Target, excisionase from Clostridia: MSYETVPGKETDPSRDQKYESPLMTFEEFLAYLKIGRTKGRELTRNPNYRFVVRIGRKVMVHKELLDDYLKKAAKYGLDI

Starting nanobody binder (numbered sequentially, not by an antibody scheme): QVQLQESGGGLVQAGGSLRLSCAASGSDISIYDTTWYRQAPGKQREWVATMDEHGNLFYASSVEGRFTLSRDNAKNTVYLQMNSLKPEDTAVYYCNLENSKGNYWGQGTQVTVSS

Here is the predicted structure of the unmutated complex.
């Protein structure tokens, strides 16, 4: 007796119909970190951080760069 | 073989400035977390500042606003600009490069801040 893998779709149709964004809006970023607006502004205005992308007046957050930043903050014991 | 050479230490009066350099050979500095640590006599080694491979900058609260990390990829060198120096900044400063493949240390450079 062996486990069979179901032959599945090679592609995800929803992916073919959408373009996933590497960027979060400011509101998504707040929800993602579970923080308030004041702390979110503090983080996105800090010139030391490289996870913010500004598009016109919009402040966006690059998710992968934010995730890497969070790993480093934990590694070095930073209170952010 | 990755090797690090710190330089730029010395004796400086309080309020003065120094720029430390950490020159790397044997690997591209930009693929590492670059960290400065310091150790004063009789104390444990203290984390000072890190630049990660994406350019994020992290500073200990005791130095934030006074110390600045930067990197020159053409010279394969990271710098620690130390302004508004205080006697409590006196220590041997060590450069560290770390990533998933390796963890490398320099020999240290002495910084002495007189009042």
């Amino acid at each position: 007796m062996s486990y069979e893998t179901v032959p599945g779709k090679e592609t995800d149709p929803s992916r073919d119909q959408k373009y996933e964004s590497p960027l979060m809006t400011f509101e998504e970023f707040l929800a993602y970190l579970k923080i308030g607006r004041t702390k979110g502004r503090e983080l996105t205005r800090n010139p030391n951080y490289r996870f913010v992308v500004r598009i016109g007046r919009k402040v966006m957050v690059h998710k992968e760069l934010l995730d890497d930043y969070l790993k480093k903050a934990a590694k070095y014991g930073l209170d952010i | 073989q990755v090797q690090l050479q710190e330089s730029g230490g010395g004796l400086v009066q309080a309020g003065g400035s120094l720029r430390l350099s950490c020159a790397a050979s044997g690997s591209d500095i930009s693929i590492y977390d670059t960290t400065w640590y310091r150790q004063a006599p009789g104390k444990q080694r203290e984390w000072v500042a890190t630049m990660d491979e994406h350019g994020n900058l992290f500073y200990a609260s005791s130095v934030e606003g006074r110390f600045t990390l930067s990197r020159d990829n053409a010279k394969n060198t990271v710098y620690l600009q130390m302004n508004s120096l205080k006697p409590e900044d006196t220590a041997v400063y060590y450069c560290n490069l770390e990533n998933s493949k390796g963890n490398y240390w320099g020999q240290g450079t002495q910084v002495t801040v007189s009042s």

All structures and binding effects described here are computed, not measured in a laboratory.

Problem: Is the D28→I, H54→N, N56→S variant predicted to bind more strongly than the parent sequence (the best design so far, here the starting nanobody)?

Solution: No, it appears comparable, and the mutations are not kept. In the binder's CDR2 loop, H54 hydrogen-bonds to target D68, while N56 bonds to the backbone of target R50 and rests against Y69. Their replacements only graze the target, and binder D52 loses its salt bridge to target K72. Position 28 makes no lasting contact either way. The contacts do not explain why these losses are tolerated.

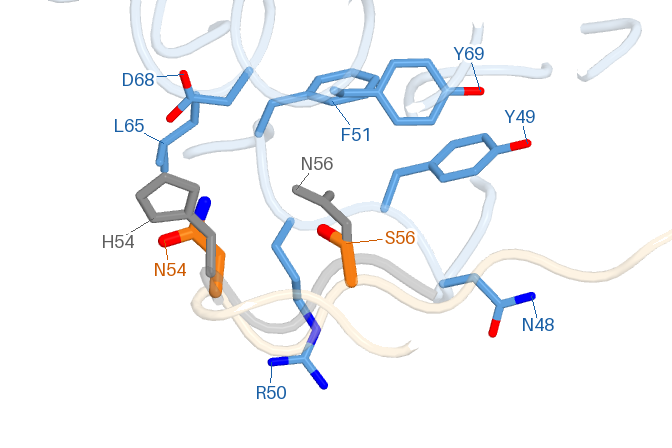
N56→S and H54→N, with old side chains in gray and new in orange, near target residues in blue, including R50, D68 and Y69. The close-ups each come from a single predicted structure, whose polar contacts are dashed; only those that persist from model to model count as bonds in the text.

Problem: Would the I31→L variant bind better or worse than the parent sequence?

Solution: Neither; predicted binding is about the same, so I31 stays. The mutation exchanges two similar hydrophobic side chains in CDR1, and neither steadily touches the target.

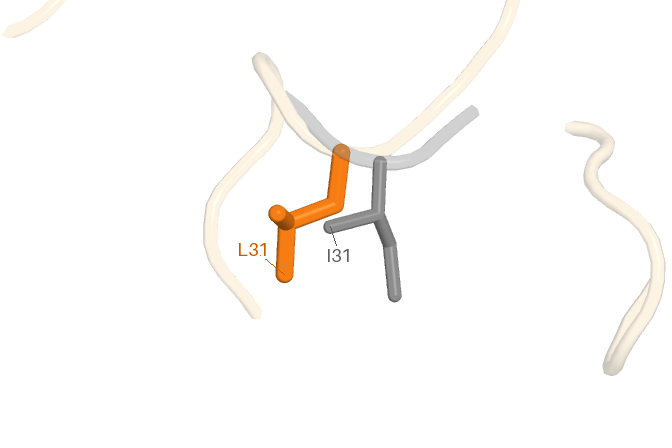
I31→L, with no target residue near enough to draw.

Problem: Should the F58→V variant bind worse than the parent sequence?

Solution: Yes, it is predicted to bind far worse. F58 in CDR2 nestles against target Y69, K72 and L78, whereas the variant cannot be placed reliably on the target. Short, branched valine probably cannot reach across this largely hydrophobic patch.

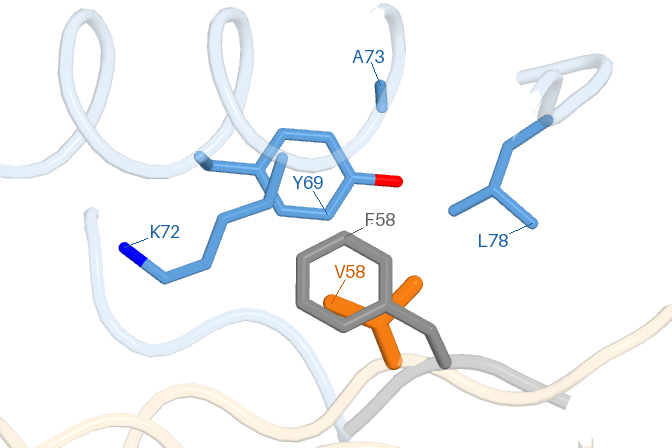
F58→V beside target Y69, K72, A73 and L78.

Problem: Does the T50→E, D52→I, E98→D variant improve binding?

Solution: No, it is a large predicted regression. In the parent sequence, binder T50 lies against target Y76, and binder D52 and E98 form salt bridges with target K72 and K75, respectively. The variant has no dependable bound model. A charge beside the aromatic ring, a lost acid or a shortened one could each be responsible.

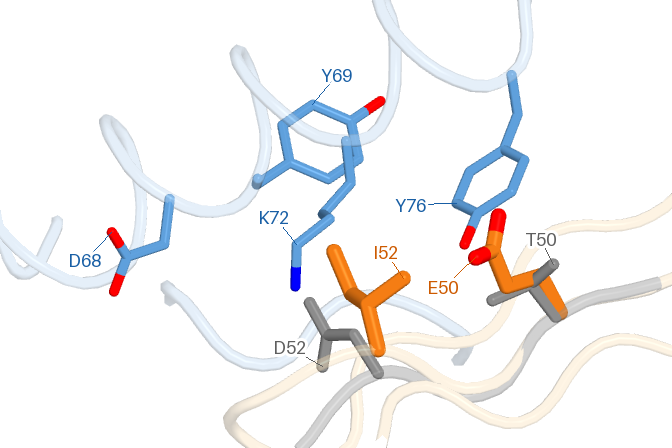
T50→E and D52→I laid onto the parent sequence's pose, near target D68, Y69, K72 and Y76.

Problem: Is the L57→P, F58→V, E98→G variant predicted to bind more strongly?

Solution: No, it appears to bind far more weakly, and its position on the target is uncertain. Binder L57 shares a backbone hydrogen bond with target N48, which proline, rigid and lacking an amide hydrogen, may disturb. Glycine at 98 cannot form the salt bridge to target K75. Since F58→V is very damaging alone, the cost of the other mutations is unknown.

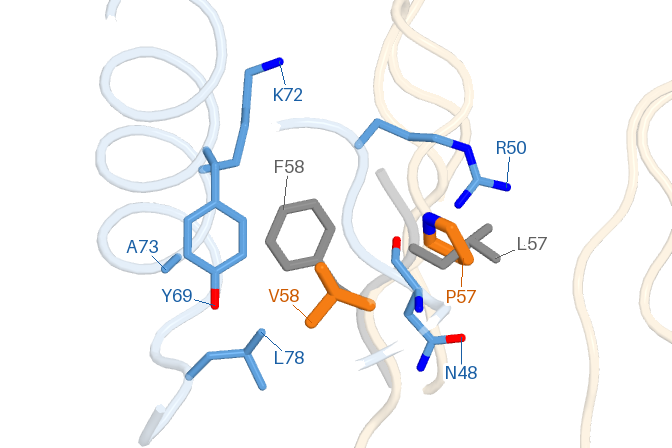
F58→V and L57→P laid onto the parent sequence's pose, near target N48, Y69, K72 and L78.

Problem: Would the D33→E, H54→N, N56→T variant bind better or worse than the parent sequence?

Solution: Worse, according to the prediction. D33 in CDR1 pairs with target K72 and hydrogen-bonds to Y76, while binder H54 and N56 bond to target D68 and R50. No trustworthy arrangement emerges for the variant. The longer glutamate or branched threonine may misalign these polar contacts, but neither is tested alone.

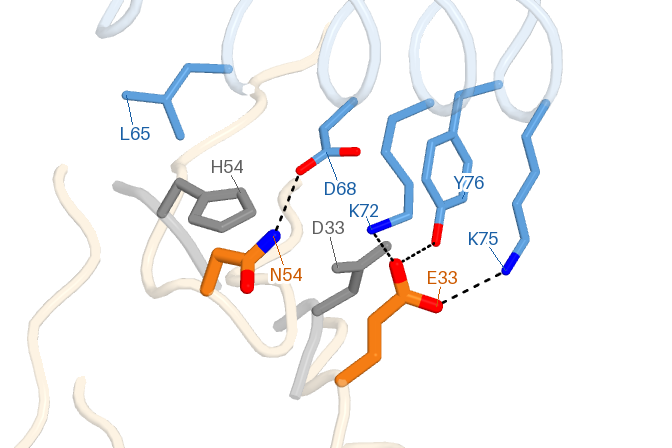
D33→E and H54→N near target L65, D68, K72, K75 and Y76.

Problem: Should the H54→N variant bind worse than the parent sequence?

Solution: No, it is expected to bind better, and it becomes the parent sequence. Histidine lies against target L65 and D68 and hydrogen-bonds to the latter; the smaller asparagine only brushes them and R50. The salt bridge from binder D52 to target K72 also disappears. These losses do not explain the gain, but they suggest that those contacts are dispensable.

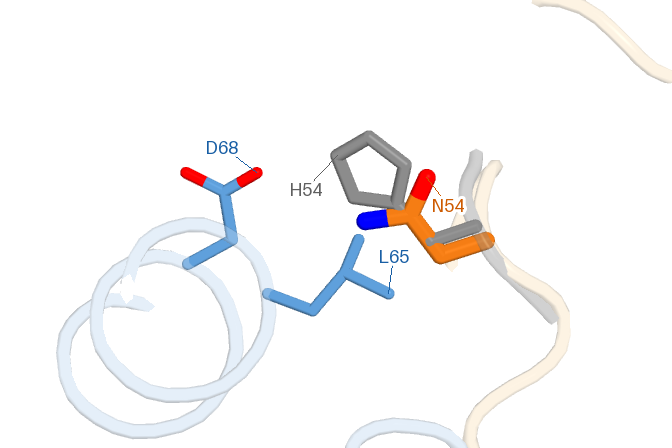
H54→N beside target L65 and D68.

Problem: Does the G55→A, L57→R, E98→L variant improve binding?

Solution: No, computed binding falls sharply, with no reliable placement. Binder G55 skims target N48 and R50, and L57 leans on N48. Alanine may strain the CDR2 turn, arginine may be repelled by target R50, and leucine at 98 cannot pair with target K75. Their effects cannot be separated.

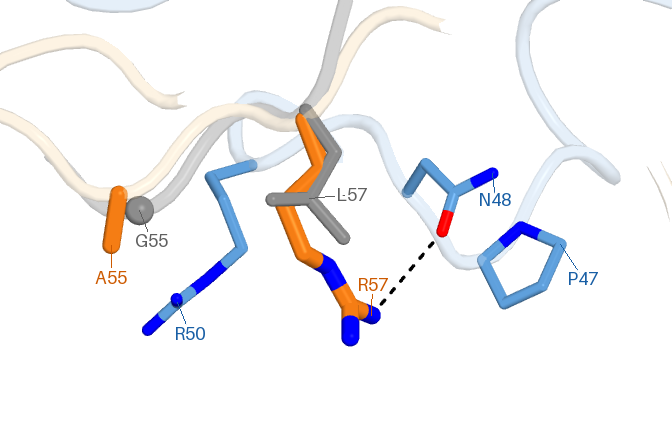
L57→R and G55→A near target P47, N48 and R50.

Problem: Is the I31→L, F58→M, N99→D variant predicted to bind more strongly?

Solution: Yes, it appears to, and all three mutations join N54 in the parent sequence. M58 keeps phenylalanine's contacts with target Y69, K72 and L78, though not A73, and binder N56 settles back against target Y69. Flexible methionine may fit this patch better than a rigid ring. Positions 31 and 99 make no stable contact before or after, but this trial alone cannot assign credit.

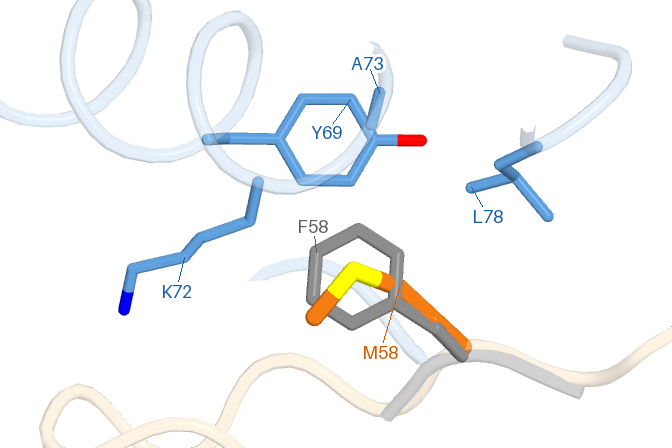
F58→M beside target Y69, K72, A73 and L78.

Problem: Would the D52→H, G55→A, Y59→F variant bind better or worse than the parent sequence?

Solution: It is predicted to bind far worse. The original CDR2 residues touch only lightly: D52 at target K72, G55 at target N48 and R50, and Y59 at target N48 and L78. The variant yields no convincing complex. Losing an acid near lysine, or changing the loop's shape, may matter more than such faint contacts suggest.

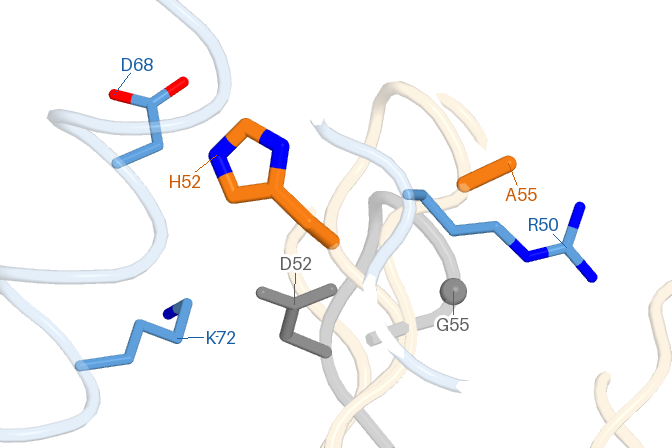
D52→H and G55→A near target R50, D68 and K72.

Problem: Should the E53→Q, G55→D, N56→W variant bind worse than the parent sequence?

Solution: Yes, its modelled binding is much weaker. Tryptophan covers target R50, L65 and Y69 but lacks asparagine's hydrogen bond to the R50 backbone. Neutral Q53 loses the salt bridge to target K72, and D55 merely grazes target R50. Binder L57 also lets go of target N48, suggesting that the added bulk displaces the loop. Binder D52 regains its bridge to target K72 but sits near the like-charged D68.

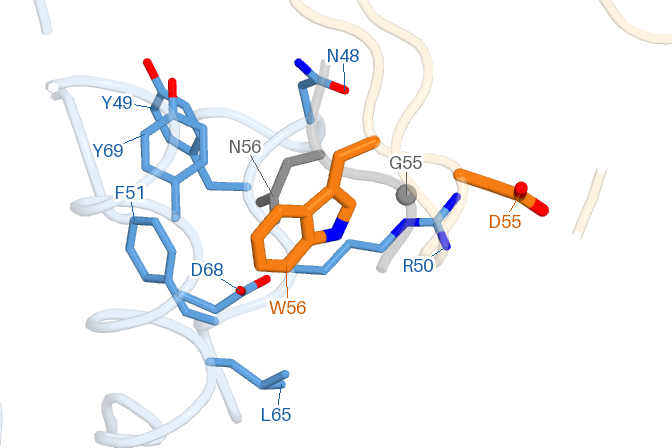
N56→W and G55→D near target N48, R50, L65 and Y69.

Problem: Does the M58→F variant improve binding?

Solution: No, this reversal is a large predicted regression. Phenylalanine touches target Y69, K72 and L78, as methionine does, and adds A73, so lost contacts are not the explanation. The trial isolates position 58 and supports methionine's part in the earlier gain, perhaps because its unbranched chain adapts to the surface with less strain.

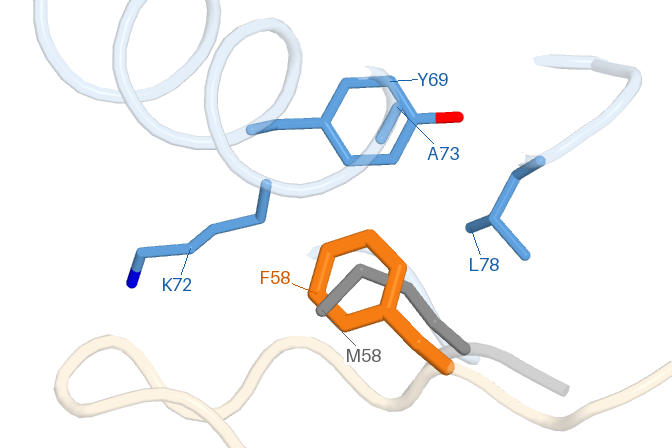
M58→F beside target Y69, K72, A73 and L78.

Problem: Is the T50→M, N54→H, L57→S variant predicted to bind more strongly?

Solution: No, it appears to bind far more weakly. Binder M50 keeps threonine's contact with target Y76 and adds K72, H54 meets target L65, and N56 gains target Y49. S57 retains the backbone bond to target N48 but trades leucine's packing for another hydrogen bond. That trade and the undoing of H54→N are plausible causes, neither isolated here.

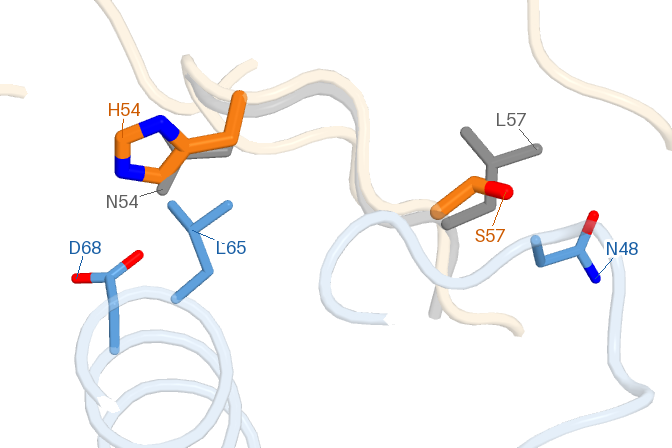
L57→S and N54→H near target N48, L65 and D68.

Problem: Would the T34→V variant bind better or worse than the parent sequence?

Solution: Neither; computed binding is about the same, and T34 stays. Valine replaces a hydroxyl with a methyl while preserving the shape, and neither CDR1 side chain consistently reaches the target.

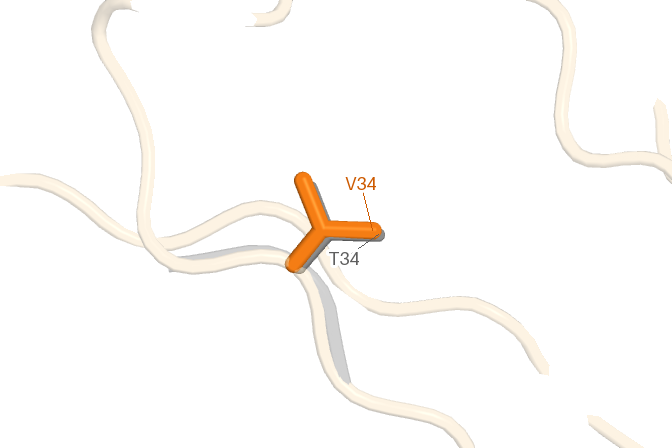
T34→V, with no target residue near enough to draw.

Problem: Should the G55→S, N56→D, Y59→H variant bind worse than the parent sequence?

Solution: Yes, it is expected to bind far worse, and no clear binding mode emerges. Binder G55 and Y59 make only glancing contacts, but N56 hydrogen-bonds to the backbone of target R50. Aspartate has asparagine's shape without its hydrogen-bond donor, so that link may fail. Losing glycine's flexibility could also contribute.

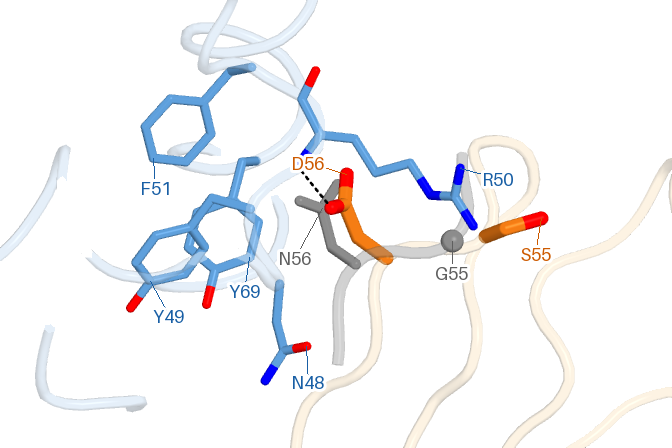
N56→D and G55→S near target N48, Y49, R50, F51 and Y69.

Problem: Does the L31→I, M58→F, K101→R variant improve binding?

Solution: No, predicted binding drops steeply. Positions 31 and 101 have no steady target partner before or after, while F58 again adds target A73 to methionine's contacts. New bonds from binder D52 to target K72 and binder N54 to target D68 do not compensate. M58→F, very costly alone, probably accounts for the loss.

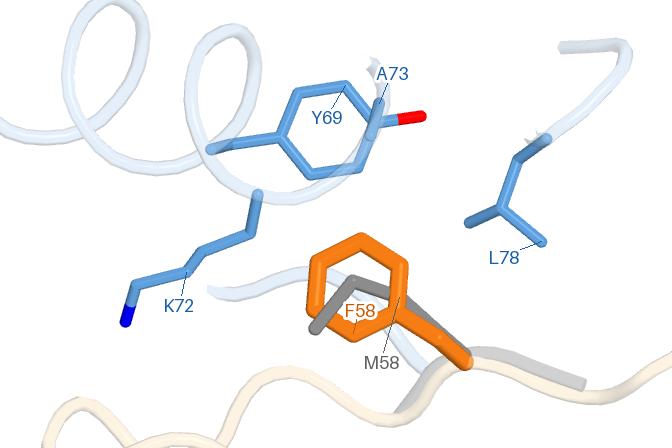
M58→F beside target Y69, K72, A73 and L78.

Problem: Is the K101→R variant predicted to bind more strongly?

Solution: No, it appears comparable, and K101 stays. Both side chains are positive, and neither engages the target from this CDR3 position. Binder T35 gains a hydrogen bond to target Y76 without evident benefit. This result also points to M58→F as the cause of the preceding loss.

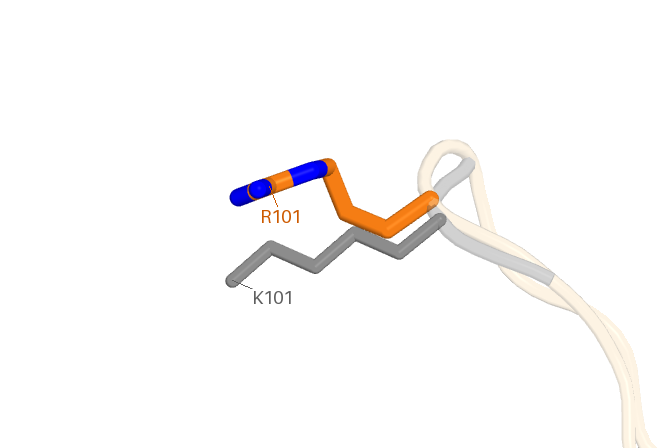
K101→R, with no target residue near enough to draw.

Problem: Would the E53→N variant bind better or worse than the parent sequence?

Solution: Neither; modelled binding is about the same, and E53 stays. Its salt bridge to target K72 gives way to a faint touch, while binder T35 gains a hydrogen bond to target Y76. The bridge may be expendable because binder D33 also pairs with that lysine.

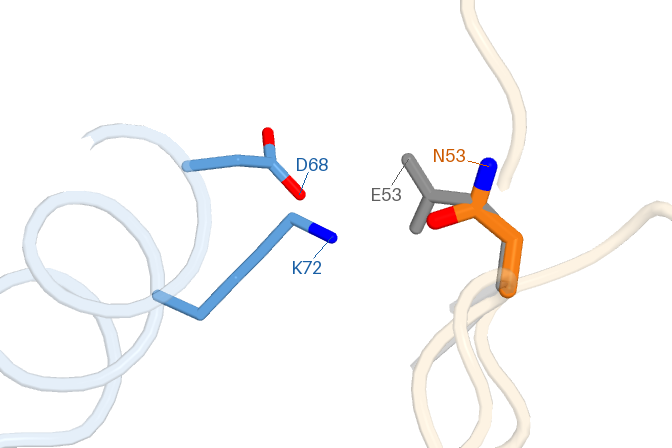
E53→N beside target D68 and K72.

The best design overall carries I31→L, H54→N, F58→M and N99→D. It is predicted to bind far better than the starting nanobody, with moderate confidence in the modelled interface.

Final sequence: QVQLQESGGGLVQAGGSLRLSCAASGSDISLYDTTWYRQAPGKQREWVATMDENGNLMYASSVEGRFTLSRDNAKNTVYLQMNSLKPEDTAVYYCNLEDSKGNYWGQGTQVTVSS

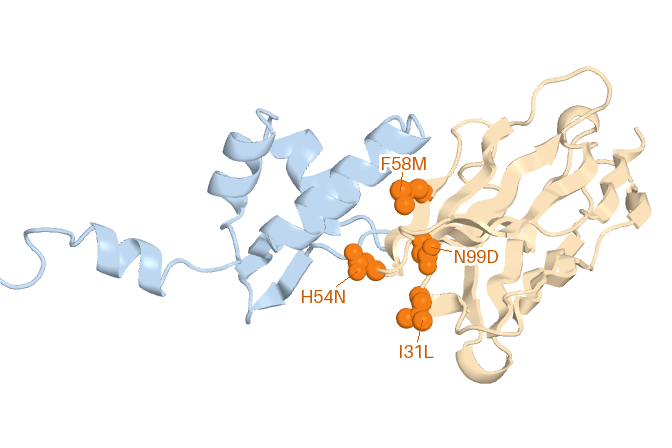
The final complex, with the target pale blue, the binder pale orange and side chains that differ from the start as orange spheres.

The predictions favor a binder whose CDR2 carries much of the interface. The clearest preferences are at 58, where flexible, hydrophobic methionine suits target Y69, K72 and L78 better than phenylalanine or valine, and at 54, where asparagine outperforms histidine despite touching less. Combined mutations suggest, less firmly, keeping glycine at 55, asparagine at 56 for the backbone of target R50, and leucine at 57 against target N48.

Around this core, the favored design rests binder W47 on target Y76 and L78, and binder T50 on target Y76. It answers target K72 with the acids D33 and E53, the latter apparently replaceable, and target K75 with E98. Conservative mutations at binder positions 31, 34 and 101 make little difference. The predictions argue against a short side chain at 58 and, on evidence from combined mutations only, against crowding the 55–57 stretch or altering D33, D52 or E98. Extra contacts alone are a poor guide to stronger predicted binding.